# Fitting a minibinder to a loop flanked by positive charge

How do you grip a surface where some residues have no side chain and others carry long, flexible, charged ones? That is the problem posed by this site on a DUF4224 domain-containing protein from Burkholderiaceae, where a loop with two adjacent glycines runs between helices bearing lysine and arginine.

Target sequence: MAVLTNNELKELTGGLVQGAAQRRWIKKQLGIDAPVKVDGHPVITWEQVNRGPVKGNQGRTEPRWSVAA

Starting minibinder, 94 residues: DAAEEEEDLAAIIADYLTALKGSPDLRDIIRAHLIDFAEDLGMSPTQITEMLRIIDEGAAAVLAKVTPDNADREIRREARRLAREIMRRARAAS

In silico complex, binder last:
Amino acid sequence: MAVLTNNELKELTGGLVQGAAQRRWIKKQLGIDAPVKVDGHPVITWEQVNRGPVKGNQGRTEPRWSVAA
Amino acid sequence: DAAEEEEDLAAIIADYLTALKGSPDLRDIIRAHLIDFAEDLGMSPTQITEMLRIIDEGAAAVLAKVTPDNADREIRREARRLAREIMRRARAAS
């Protein structure tokens, strides 16, 4: 299970290089409050990234059931 | 807290200034990060427009002065000054 490098964090966040910006992006977009290293960059794994955003609500909400009534 | 929010804003501004030098696609993406930050703070559309103008004016000034040797340092310094000014204005309006 690989931790993202600082360059991978840059690519993930769409170009953010500063660790505080990356951490904020990850918290907002993925819902993860990642710990930071001494250099200020967040610690996050590819497994967390691949599971990240809450995806179930758009495709799995009850509207299909409720609307049919 | 206020100090953490100012540090976060300075980080995003520094990335924006760096993108302005060389990455048009990153420029737009990081500008969206600035807008999202401001909305999280509860800034109005007028305040957000003013924030972006202040940042772009500061960017023009600092980027005209930087050299390859000092660009990172000068960009981070200007980003901190801009973040402090923006947070001061946001607090004064509340």
């Amino acid at each position: 299970m690989a931790v993202l490098t600082n360059n991978e964090l840059k690519e993930l966040t769409g170009g953010l290089v500063q660790g505080a910006a990356q951490r904020r992006w990850i918290k907002k977009q993925l819902g993860i409050d990642a710990p930071v290293k001494v250099d200020g960059h967040p610690v996050i794994t590819w497994e967390q990234v691949n599971r990240g955003p809450v995806k179930g609500n758009q495709g799995r909400t009850e509207p299909r059931w409720s609307v049919a009534a | 807290d206020a100090a953490e929010e100012e540090e976060d804003l300075a980080a995003i501004i520094a990335d924006y200034l760096t993108a302005l030098k060389g990455s048009p696609d990153l420029r737009d993406i990081i500008r969206a990060h600035l807008i999202d930050f401001a909305e999280d703070l509860g800034m109005s559309p007028t305040q957000i427009t003013e924030m972006l103008r202040i940042i772009d004016e500061g960017a023009a000034a600092v980027l005209a002065k930087v050299t390859p040797d000092n660009a990172d340092r000068e960009i981070r310094r200007e980003a901190r000054r801009l973040a402090r000014e923006i947070m001061r204005r946001a607090r004064a309006a509340s």

Every binding outcome here is inferred from predicted structures, and nothing was measured. Each step mutates the binder, starting from the best design so far and competing against it.

## The binder's first two helices

The starting design cannot be placed reliably on the target, so its contacts are unknown. Are Asp8Ile and Asp15Val, both in its first helix, bad news for binding? Yes, predicted binding suffers. Two acids become branched hydrophobic residues, but with the placement still uncertain, no contact explains the loss.

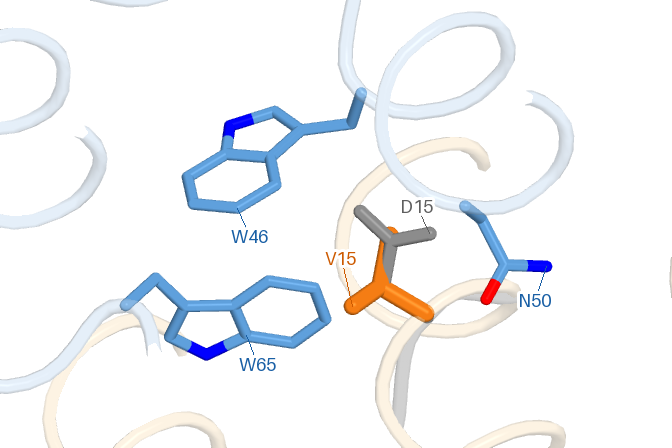
Asp15Val near target Trp46, Asn50 and Trp65, with the old binder laid onto the new pose (old side chain gray, new one orange, target residues blue). Dashes in these pictures mark polar contacts in a single prediction; only those that persist from model to model count as bonds in the text.

Does pairing Asp8Ile with Glu4Trp, a turn earlier in that helix, make a better or a worse binder? Neither: the prediction stays comparable, and the pair is not kept. The added hydrophobic bulk leaves the docking unresolved.

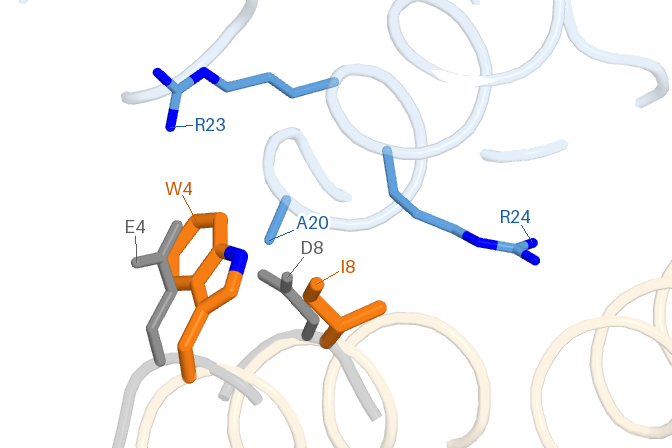
Asp8Ile and Glu4Trp with target Ala20, Arg23 and Arg24.

What should we expect from Ala14Met in the first helix and Leu26Lys in the second? Binding is predicted to be much like the start's. A longer nonpolar side chain and a new positive charge bring no clear binding mode, and neither carries forward.

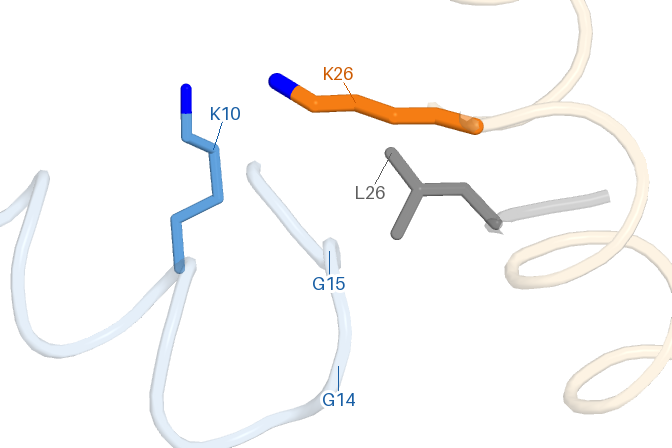
Leu26Lys with target Lys10, Gly14 and Gly15.

Would Asp15Leu and Asp40Leu, which remove an acid from each helix, give a stronger or a weaker candidate? Weaker, the prediction suggests. Leucine roughly resembles aspartate in shape, so the lost polarity may matter, though either position could be responsible.

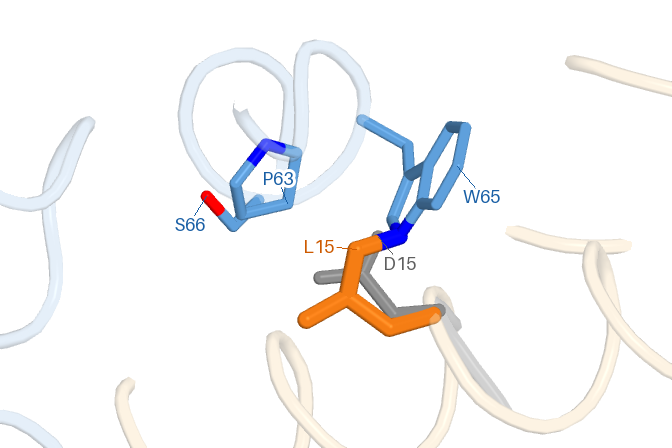
Asp15Leu near target Pro63, Trp65 and Ser66, with the old binder laid onto the new pose.

Is it bad news to swap two other acids, with Glu4Leu in the first helix and Asp36Phe in the second? Yes, modelled binding drops. The variant has no trustworthy contacts to show why.

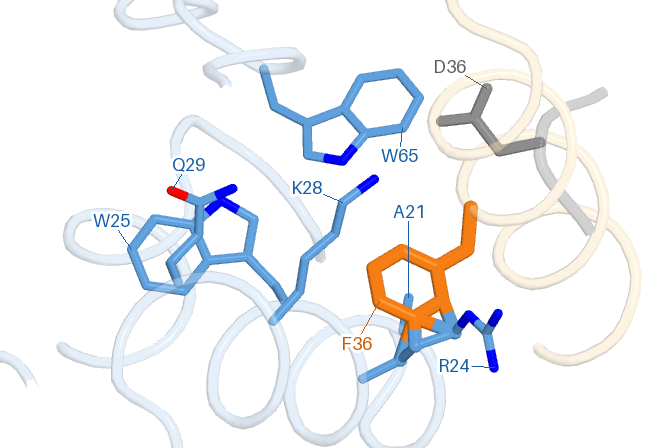
Asp36Phe with target residues including Arg24, Trp25 and Lys28.

Do Ala11Asp in the first helix and His33Gln in the second make the binder better or worse? Worse, as computed. Aspartate suits a helix less well than alanine, which might contribute, but losing the histidine ring could matter too.

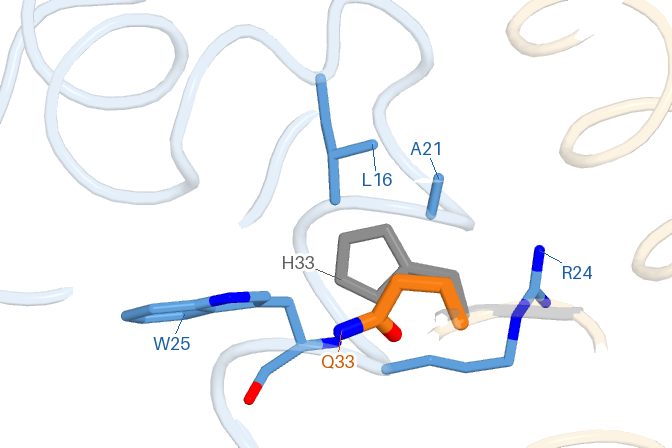
His33Gln near target Leu16, Ala21, Arg24 and Trp25, with the old binder superimposed on the new pose.

How should Asp15Phe and His33Leu, which make both helices more hydrophobic, compare with the start? Binding is expected to be impaired. Both positions have already appeared in losing pairs, but neither has been changed alone.

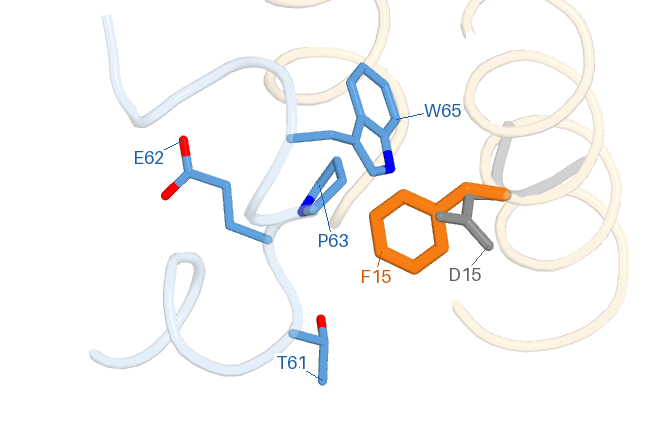
Asp15Phe near target Thr61, Glu62, Pro63 and Trp65, with the old binder laid onto the new pose.

Would Phe37Lys and Asp40Glu, both in the second helix, strengthen or weaken the candidate? They seem to weaken it in the prediction. A ring becomes a positive side chain and an acid grows longer, with no dependable geometry to separate their effects.

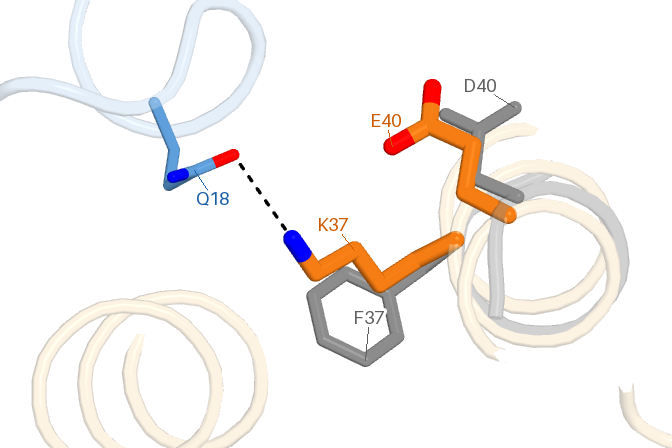
Asp40Glu and Phe37Lys with target Gln18, the old binder overlaid on the new pose.

Can a mutation as small as Asp8Asn, an acid turned into its amide in the first helix, be bad news? Yes, predicted binding suffers. Charge alone is an incomplete explanation, since Asp8Ile also removes it and is tolerated alongside Glu4Trp.

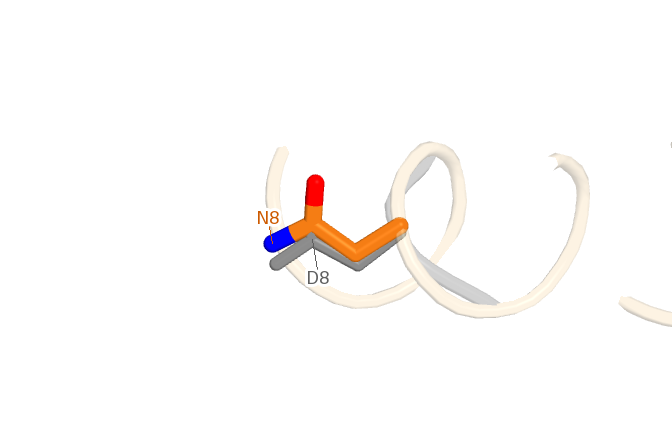
Asp8Asn, with the old binder laid onto the new pose and no target residue close enough to draw.

Is the binder better or worse with Ala14Gln in the first helix and Phe37Pro in the second? Worse, by prediction, so the start remains the best design so far. Proline lacks the backbone NH that a helix uses for hydrogen bonding and may distort this one.

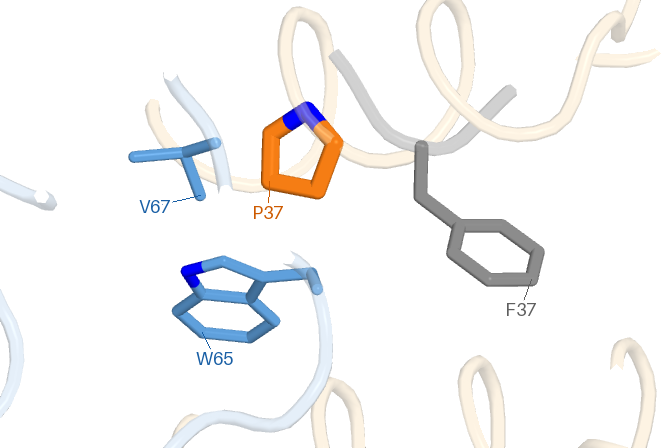
Phe37Pro near target Trp65 and Val67, with the old binder superimposed on the new pose.

## Around the binder's connecting loop

Binder Ser23 sits in the loop between these helices, with no known partner. What is the expected outcome of Ser23Glu? Predicted binding improves, making this the best design so far.

The binder now docks in a defined way, with Glu23 forming a salt bridge to the target's Lys10. Glutamate has both the reach and the charge that serine lacks, and this pairing plausibly helps fix the binder's orientation.

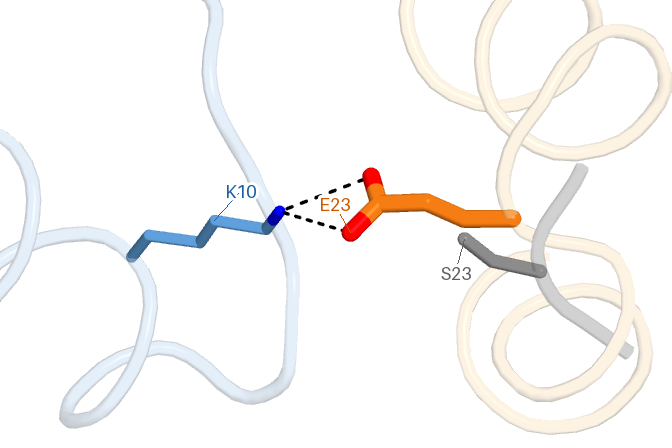
Ser23Glu with target Lys10, the old binder laid onto the new pose.

Nearby, Leu26 of the binder's second helix rests against target Gly15. Would Leu26Gln be a stronger or a weaker candidate? Neither: it seems equivalent in the model, and leucine stays. The glutamine only grazes target Lys10 and Gly15, while binder Ile30 comes to rest on that glycine, perhaps making up the difference.

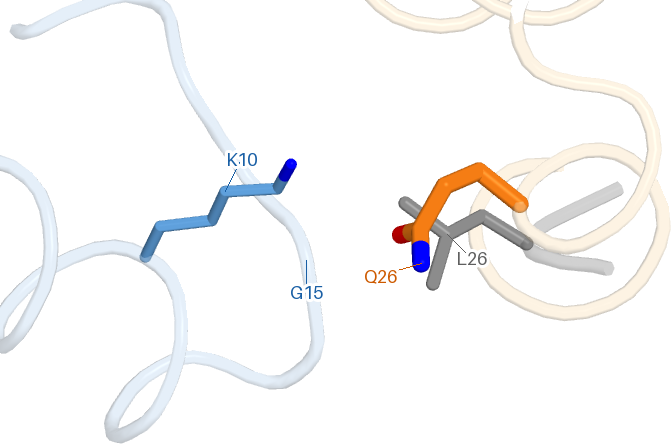
Leu26Gln with target Lys10 and Gly15.

## Facing the target's glycine loop

In the binder's first helix, Ala14 touches target Gln18. Is Ala14Leu bad news for binding? No, good news: predicted binding rises, and Leu14 joins Glu23 in the best design so far. Leucine meets the same glutamine, and probably covers more of it than a methyl group can.

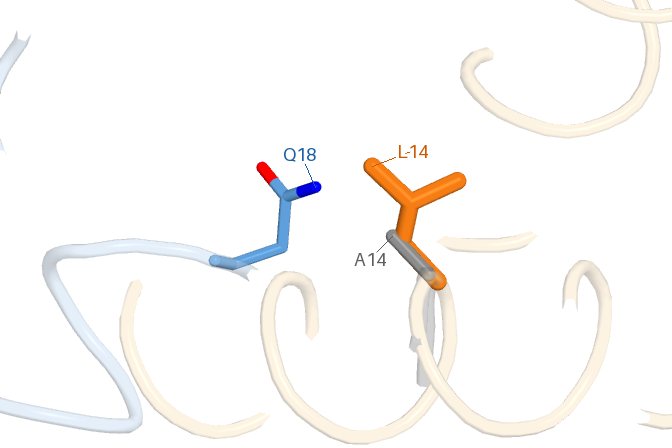
Ala14Leu with target Gln18.

Binder Asp15 lies against target Leu16, Val17 and Gln18, hydrogen bonding to the backbone of the latter two, while Ile29 in the binder's second helix touches target Gly14. Do Asp15Tyr and Ile29Tyr make a better or a worse binder? A far worse one, the model predicts.

The defined docking disappears. A tyrosine is unlikely to reproduce a compact carboxylate's hold on backbone NH groups, though a ring at position 29 could also crowd the target's loop.

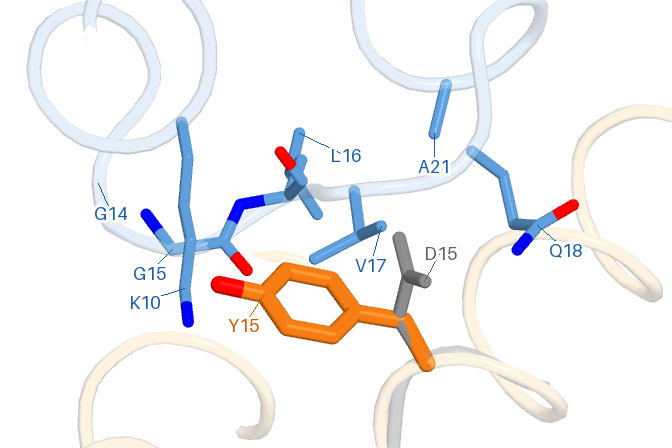
Asp15Tyr near target Lys10, Gly14 through Gln18, and Ala21, with the variant laid onto the earlier design's pose.

Ala11, in the binder's first helix, sits against target Gln18 and Ala21. What should we expect from Ala11Tyr plus Ile29Gly, which removes the side chain touching target Gly14? Predicted binding is severely impaired, and the placement becomes uncertain. Tyrosine may not fit the alanine's space, and glycine may loosen the second helix. Either could account for the result.

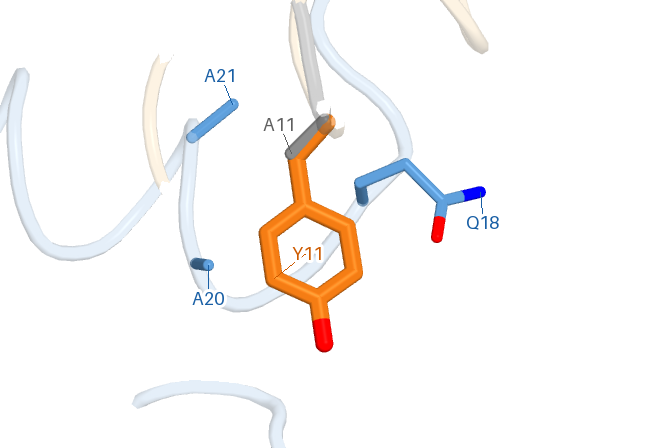
Ala11Tyr near target Gln18, Ala20 and Ala21, with the variant overlaid on the earlier design's pose.

Binder Glu4 forms a salt bridge with target Arg23, and binder Asp15 holds the target's loop backbone. Would Glu4Leu with Asp15Ala be stronger or weaker? Far weaker in the prediction, with no reliable docking left. Neither new side chain can make those polar bonds, which is the likely cause. The best design so far still carries just Ser23Glu and Ala14Leu.

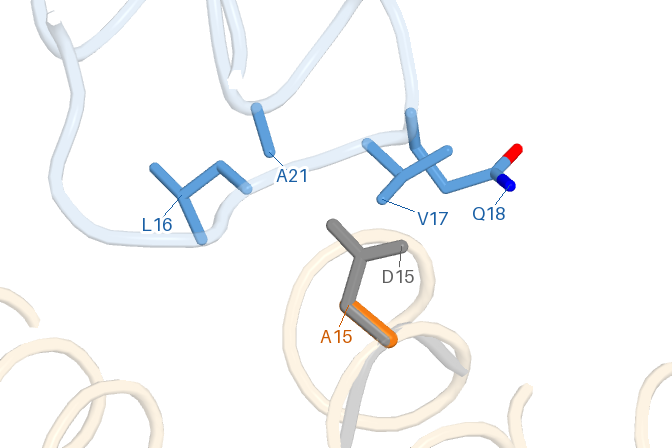
Asp15Ala near target Leu16, Val17, Gln18 and Ala21, with the variant laid onto the earlier design's pose.

## Along the second helix

The binder's Ile29 leans on target Gly14, and its Phe37 on target Arg24. Is shrinking both, with Ile29Thr and Phe37Ile, bad news? No, computed binding rises sharply, and both mutations carry forward.

Each new residue keeps the same partner, but binder Asp36 gains salt bridges to target Arg24 and Lys28. Smaller side chains may let the helix settle where this acid can reach both charges, although neither mutation can be credited alone.

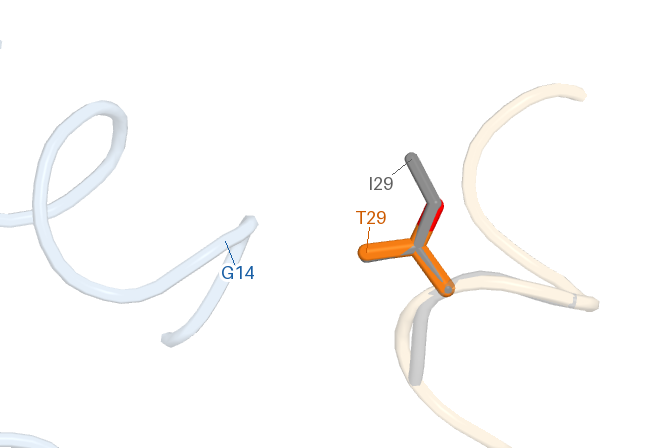
Ile29Thr with target Gly14.

Asp1, at the binder's tip, has no lasting contact with the target, while binder Thr29 touches target Gly14. Do Asp1Ser and Thr29Ser make the binder better or worse? Better, according to the prediction, and both are kept.

Ser29 hydrogen bonds to the backbone of target Gly14, while binder His33 loses its own bond to that backbone. Binder Leu26 and Ile30 gain contact with target Gly15. A closer fit around the small serine is a plausible reason, but a contribution from Ser1 cannot be excluded.

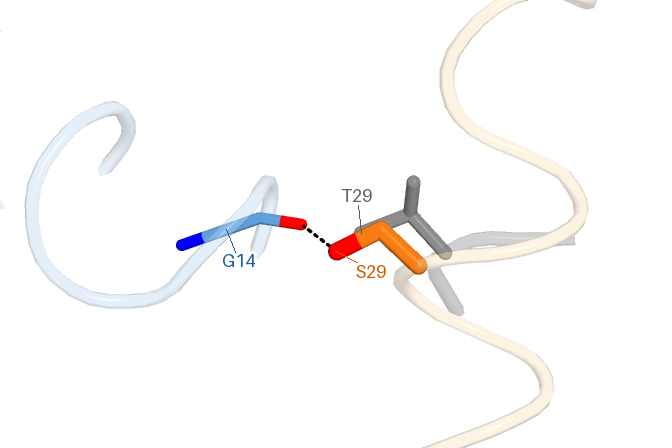
Thr29Ser with target Gly14.

Binder Ile37 rests against target Arg24. What is the expected outcome of Ile37Glu, which puts an acid beside that arginine? Predicted binding is greatly impaired, so isoleucine stays.

Glu37 keeps the contact and forms a salt bridge with target Arg24, and binder Asp8 gains one too. However, binder Asp36 loses its bridges to target Arg24 and Lys28. The acids may be competing for one arginine, so that the new pairs displace a more favorable arrangement.

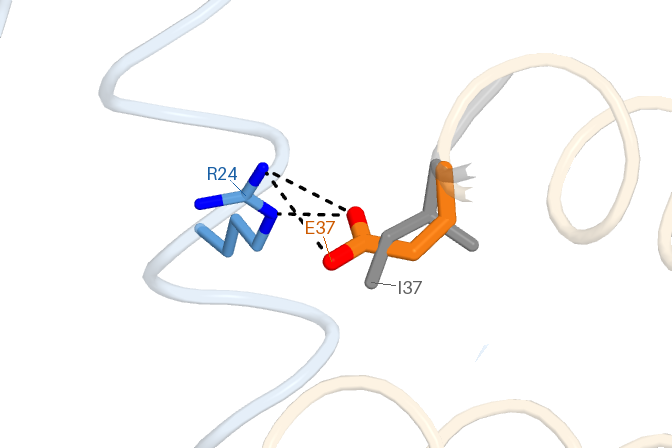
Ile37Glu with target Arg24.

## The whole interface

The best design overall carries Asp1Ser, Ala14Leu, Ser23Glu, Ile29Ser and Phe37Ile. It is predicted to bind far better than the start, through a confidently modelled interface.

Its sequence: SAAEEEEDLAAIILDYLTALKGEPDLRDSIRAHLIDIAEDLGMSPTQITEMLRIIDEGAAAVLAKVTPDNADREIRREARRLAREIMRRARAAS

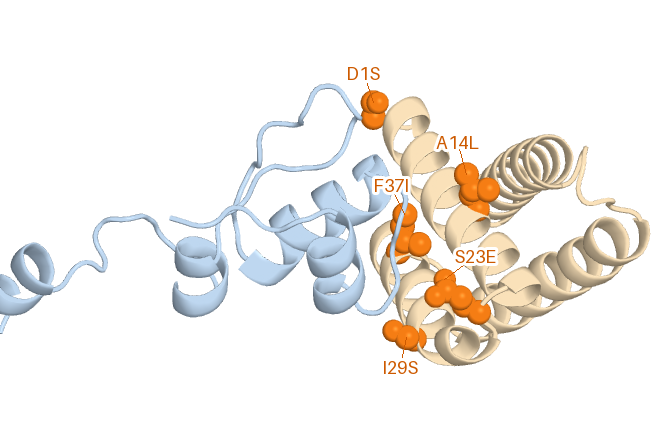
The final complex, with the target pale blue, the binder pale orange and side chains that differ from the start as orange spheres.

Against the target's loop, the predictions favor compact polar side chains that bond to backbone. Binder Asp15 does this for target Val17 and Gln18, binder Ser29 for target Gly14, and binder His33 for the adjoining target Thr13. Nonpolar residues surround these bonds: binder Ala11 and Leu14 on target Gln18, binder Ile12 on target Ala21, and binder Leu26 and Ile30 on target Gly15. Position 26 also tolerates glutamine.

On the charged flanks, they favor well-placed acids. Binder Glu23 pairs with target Lys10, while binder Asp36 and Asp40 each pair with target Arg24 and Lys28. The binder's Asp8 and Ile37 also lie against that arginine.

The predictions argue against replacing binder Asp15, since every variant lacking it fares worse, though always with a second mutation present. With the same caveat, they discourage tyrosine at positions 11 and 29, and glycine at 29 or proline at 37. They also warn against adding an acid wherever a positive charge is near: at position 37 they favor a medium-sized hydrophobic side chain, leaving the salt bridges to the binder's Asp36 and Asp40.